Biochemist: The target is a Crinkler effector protein N-terminal domain-containing protein from Glomeromycetes.

Target sequence: MLGCIILGEENAFPVDFDTNKTIGHLKGAIKEQAGLVEPAHKLILWRVNIPENEKYEIHEGINIKEMFRGEKLVSDLKTIGQVFKIPPPSEHIHIIVELPATTVLMNRNINILSTI

Starting antibody Fv, numbered sequentially along each chain: VH: QVQLVQSGAEVKKPGSSVKVSCKASGGISSNLRISWVRQAPGQGLEWMGWINVNRGTLNYAQKFQGRVIITADESSNTAYMELNSLKSEDTAVYYCAKMGEDDDDDDDDDDDDWEDIWGQGTMVTVSS VL: DIVLTQTPLSLPVSLGDQASISCRSSQSVLEYFGDIYFHWYLQKPGQSPKLLIYKVSNRASGVPDRFSGSGSGTDFTLKISRVEAEDLGVYFCSQESLGNRRTFGAGTKLELK

Structural biologist: All structures and binding changes here are computed, not measured, and reflect how a prediction model rates each variant's interface.

Biochemist: What does light-chain L30Y do in CDR-L1?

Structural biologist: It ranks level with the starting design, which remains our reference. Tyrosine rests against target R69, which leucine only grazes, but neighboring light-chain Y32 trades backbone hydrogen-bond partners, so gains and losses may cancel.

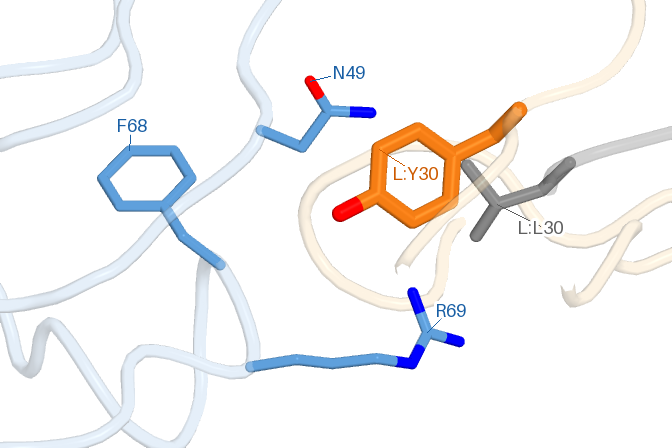
Light-chain L30Y, old side chain gray and new orange, with target N49, F68 and R69 in blue. Here and below, any dashes link polar atoms that lie close in one sampled model; some don't hold up in repeat predictions, and the text doesn't count them.

Biochemist: And light-chain G99L, in CDR-L3?

Structural biologist: Predicted binding is essentially unchanged. The backbone hydrogen bond to target M67 persists, and leucine adds packing against M67 and F68 without evident benefit.

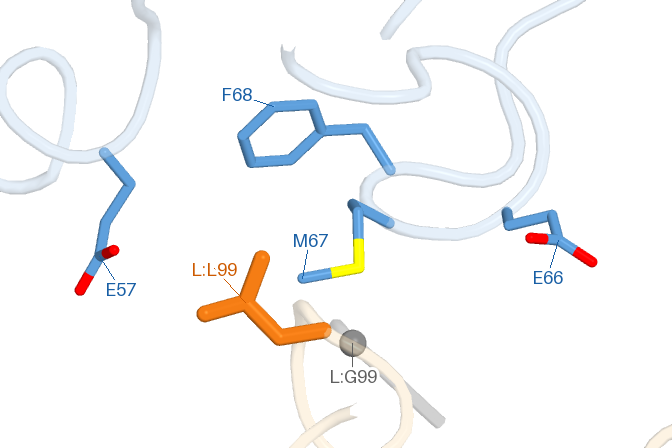
Light-chain G99L beside target M67 and F68.

Biochemist: Next door, light-chain L98W?

Structural biologist: It ranks about the same. Tryptophan keeps leucine's contacts with target I50 and F68 and hydrogen-bonds to E54. However, the pose shifts and heavy-chain W50 leaves target M67, possibly offsetting the gain.

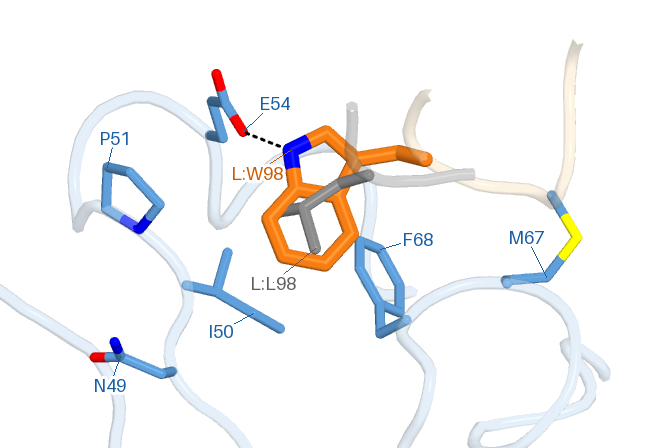
Light-chain L98W with target I50, E54 and F68.

Biochemist: What about light-chain S97E?

Structural biologist: The ranking holds steady, so the reference stands. Serine hardly reaches target R69, while glutamate gains a backbone hydrogen bond with it but no salt bridge.

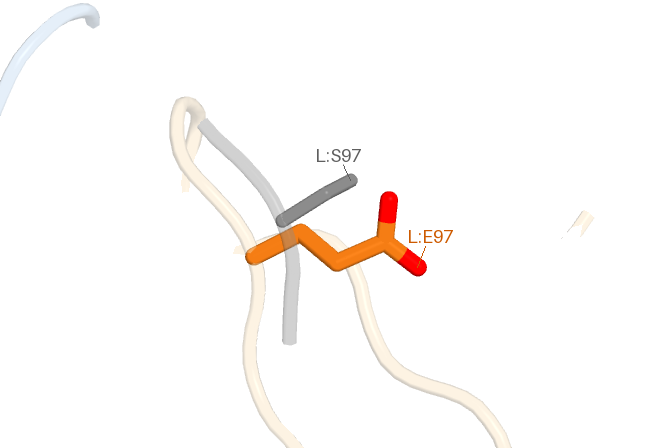
Close-up of light-chain S97E.

Biochemist: Suppose light-chain G99L comes with light-chain N100R?

Structural biologist: The pair ranks far higher and becomes the reference. Leucine lies against target E57, M67 and F68. Arginine keeps asparagine's hydrogen bond to the target E66 backbone and packs along E66 and R69, despite R69's like charge. Since G99L alone is neutral, arginine appears important, either by itself or together with leucine.

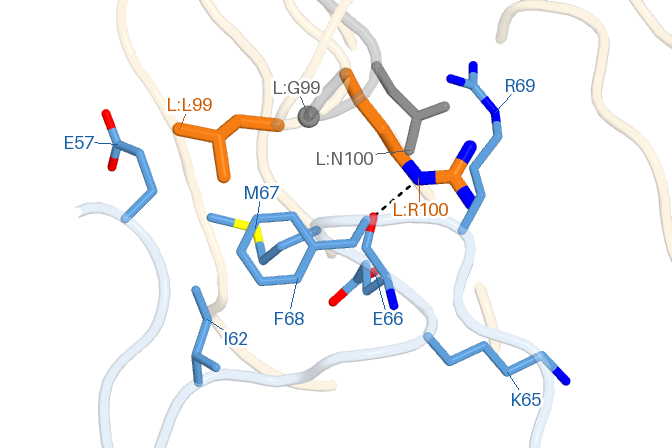
Light-chain G99L and N100R with target E57, E66, M67, F68 and R69.

Biochemist: From there, light-chain L30D, L99M and R100D?

Structural biologist: They are predicted to diminish binding. Light-chain D100 forms a salt bridge with target R69 but gives up E66. Methionine keeps the packing without the backbone bond to target M67, and light-chain D30 loses leucine's contact with target P51. Pairing opposite charges apparently cannot cover these losses.

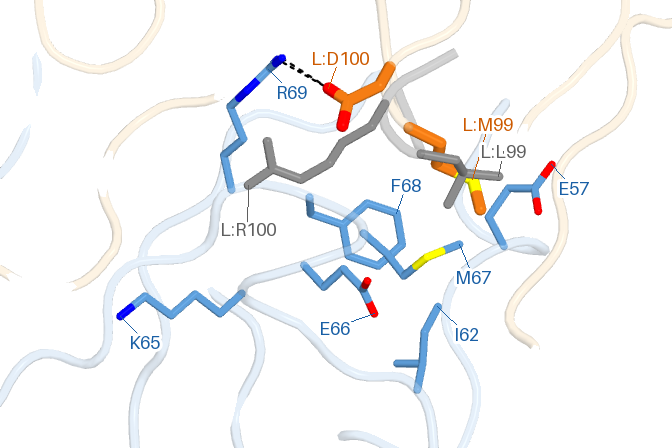
Light-chain L99M and R100D near target E66, M67 and R69.

Biochemist: How does heavy-chain D104I, in CDR-H3, fare with light-chain R100I?

Structural biologist: That round ranks lower. Heavy-chain position 104, without a stable partner in the reference, now meets target K65 and E66. Light-chain I100, though, only brushes target E66 and R69, a loss that may outweigh that gain.

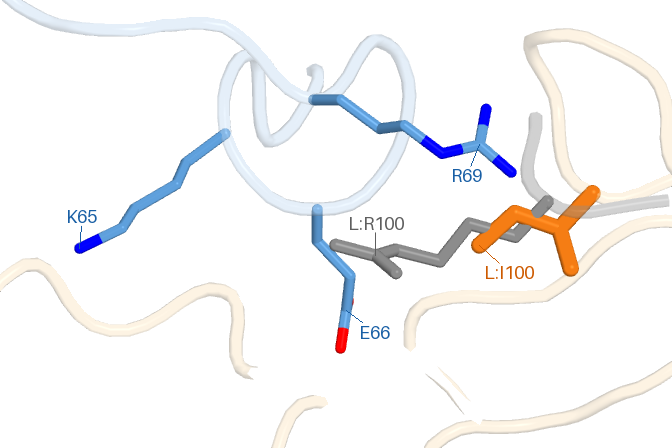
Light-chain R100I near target E66 and R69.

Biochemist: Heavy-chain T57R alone, in CDR-H2?

Structural biologist: Predicted binding falls sharply. Threonine's hydrogen bond to target E66 disappears, and arginine settles against N63 instead of pairing with the glutamate. A long, basic side chain probably fits poorly here.

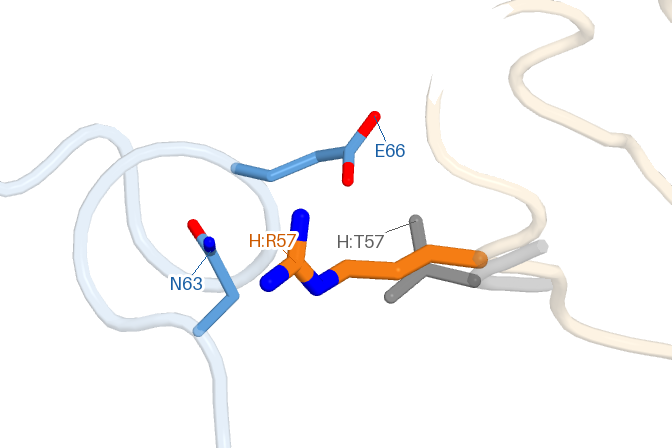
Heavy-chain T57R with target N63 and E66.

Biochemist: What happens with light-chain Y37D and R100L?

Structural biologist: They rank lower. In CDR-L1, aspartate retains tyrosine's contact with target R69 and adds a salt bridge. Leucine still touches target E66 but lacks arginine's backbone bond and R69 packing. Neither mutation can be blamed separately.

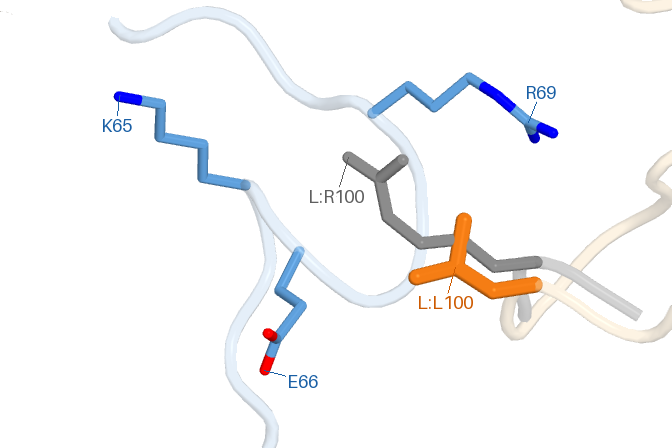
Light-chain R100L beside target E66 and R69.

Biochemist: And light-chain L98F?

Structural biologist: It is predicted to diminish binding. Phenylalanine keeps target I50, E54 and F68 and adds P51, while heavy-chain T57 loses its hydrogen bond to target E66. The contacts don't clearly explain the drop.

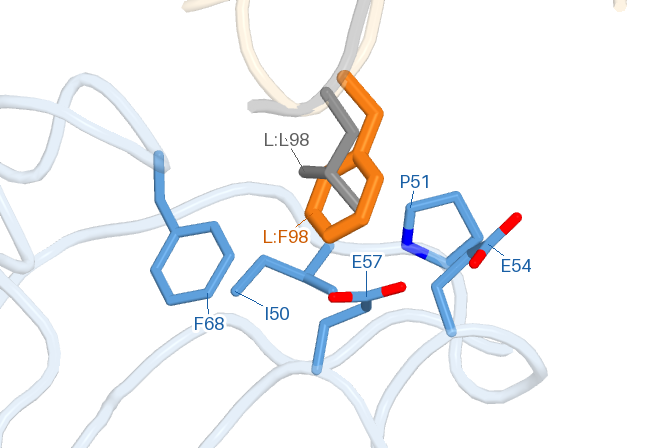
Light-chain L98F among target I50, P51, E54 and F68.

Biochemist: Take heavy-chain T57K with light-chain F33W and R100K.

Structural biologist: That ranks far lower. Light-chain K100 forms a salt bridge with target E66 but loses the backbone bond, and heavy-chain W50, N52 and position 57 all lose hold of that glutamate. Light-chain W33 meets target E71 instead of R47 and V48. The result echoes heavy-chain T57R, though the causes aren't isolated.

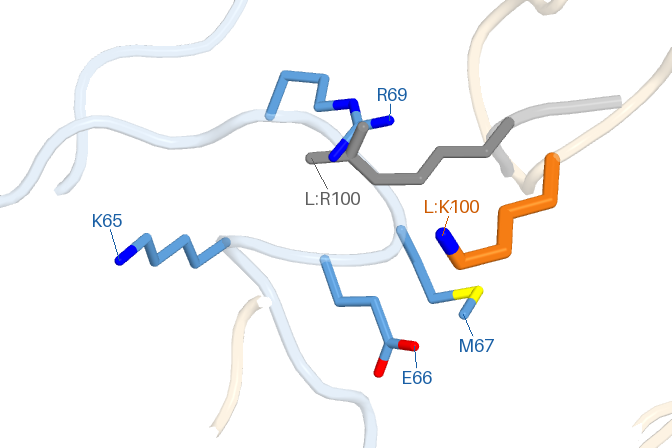
Light-chain R100K with target E66, M67 and R69.

Biochemist: Light-chain R100P by itself?

Structural biologist: It ranks below the reference. Proline, which cannot donate a hydrogen bond, makes no lasting target contact. This single mutation suggests that arginine's hold on target E66 and R69 matters.

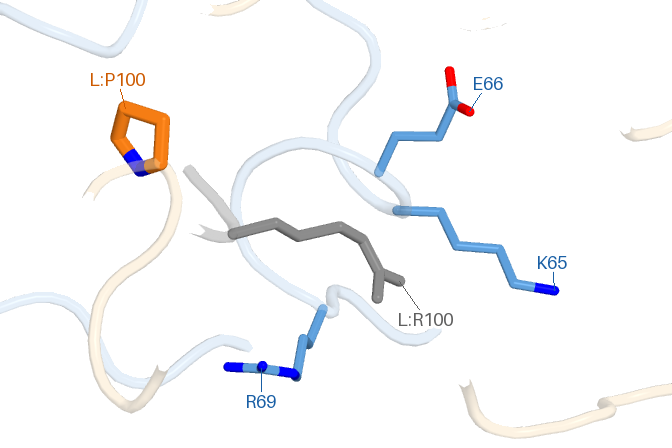
Light-chain R100P near target E66 and R69.

Biochemist: What about heavy-chain E101D, in CDR-H3?

Structural biologist: It is predicted to boost binding and joins the reference. Glutamate has no consistent partner, whereas aspartate forms a salt bridge with target R69, as does neighboring heavy-chain D102. With charge unchanged, the shorter side chain may position the loop's acids better.

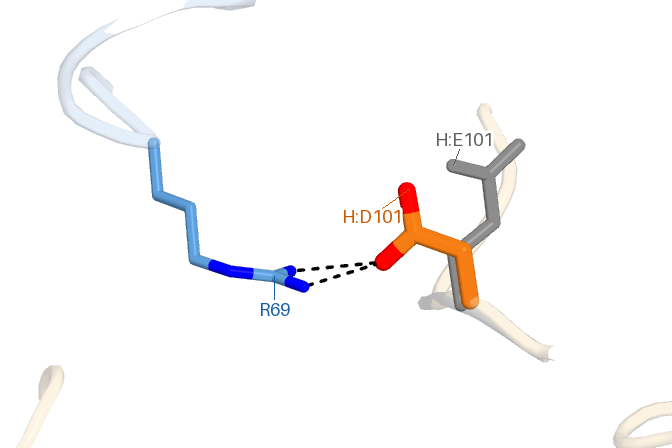
Heavy-chain E101D with target R69.

Biochemist: Then heavy-chain R55K with light-chain L30H and F33I?

Structural biologist: The combination ranks higher, and all three carry forward. In CDR-H2, lysine forms a salt bridge with target E66, which arginine only skims. Histidine exchanges packing on target P51 for a hydrogen bond to the N49 backbone, and isoleucine keeps R47 and V48 while adding G70. Any of them could contribute. Heavy-chain T57 loses its hydrogen bond to target E66, so that bond seems dispensable here.

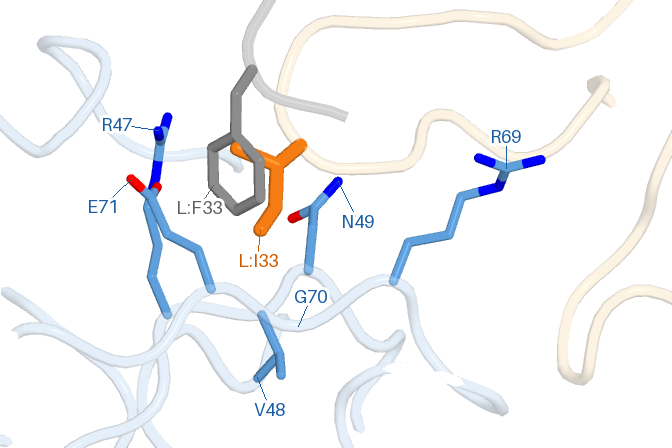
Light-chain F33I beside target R47, V48 and G70.

Biochemist: Heavy-chain L58M, in CDR-H2?

Structural biologist: It ranks alongside the reference and isn't kept. Either side chain scarcely reaches target M67, so there is probably little to gain.

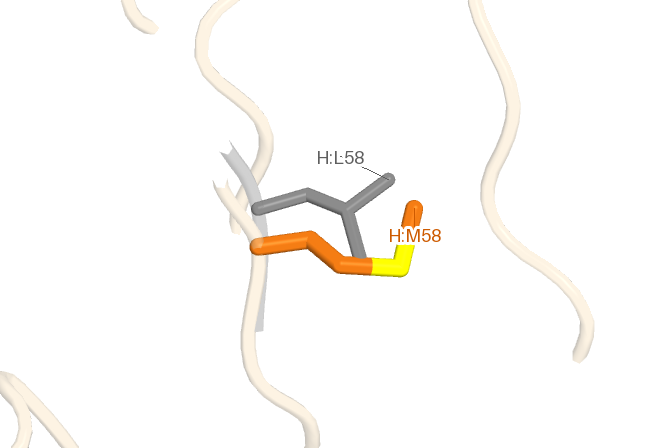
Close-up of heavy-chain L58M.

Biochemist: And heavy-chain R33M and D101E with light-chain Y32K?

Structural biologist: Together they rank lower. Methionine removes CDR-H1's salt bridge to target E66. Lysine replaces tyrosine's packing on target F68 and R69 with a positive charge beside R69. Either could hurt, while heavy-chain E101 retains the salt bridge to that arginine.

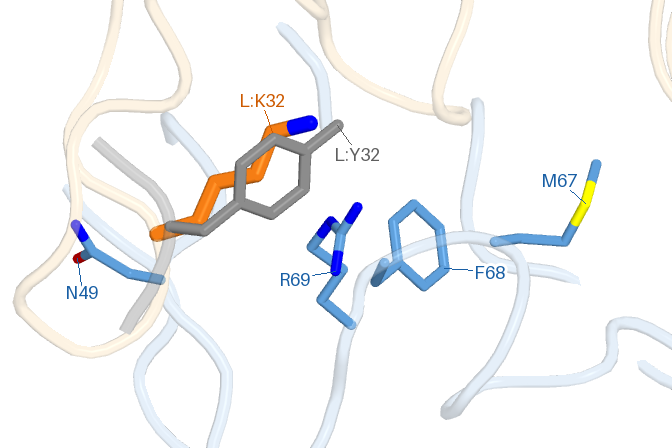
Light-chain Y32K near target F68 and R69.

Biochemist: Which design comes out best overall?

Structural biologist: The one carrying heavy-chain R55K and E101D with light-chain L30H, F33I, G99L and N100R. It ranks far above the start, with a confidently predicted interface.

Its sequence: VH: QVQLVQSGAEVKKPGSSVKVSCKASGGISSNLRISWVRQAPGQGLEWMGWINVNKGTLNYAQKFQGRVIITADESSNTAYMELNSLKSEDTAVYYCAKMGDDDDDDDDDDDDDWEDIWGQGTMVTVSS VL: DIVLTQTPLSLPVSLGDQASISCRSSQSVHEYIGDIYFHWYLQKPGQSPKLLIYKVSNRASGVPDRFSGSGSGTDFTLKISRVEAEDLGVYFCSQESLLRRRTFGAGTKLELK

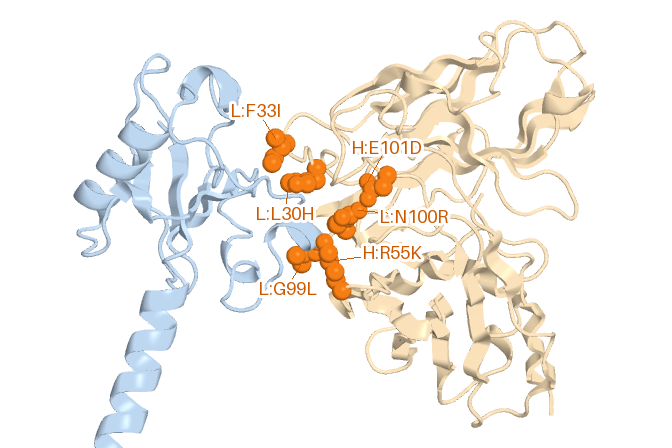
The final complex, target pale blue and binder pale orange, with side chains that differ from the start as orange spheres.

Biochemist: So what does this target want from a binder?

Structural biologist: The predictions favor surrounding target E66 through R69 with complementary chemistry. Target E66 takes basic heavy-chain R33 and K55 and a hydrogen bond from heavy-chain N52. Target R69 takes acidic heavy-chain D101 and light-chain E96, plus aromatic light-chain Y32 and Y37. Hydrophobic light-chain L98 and L99 and heavy-chain W50 cover target I50, M67 and F68 between them.

The predictions also favor arginine at light-chain 100, which combines packing with a hydrogen bond to the target's backbone. Every design replacing it ranks lower, even with an added salt bridge. Long, basic residues at heavy-chain 57 are disfavored, and larger aromatics at light-chain 98 bring no predicted benefit.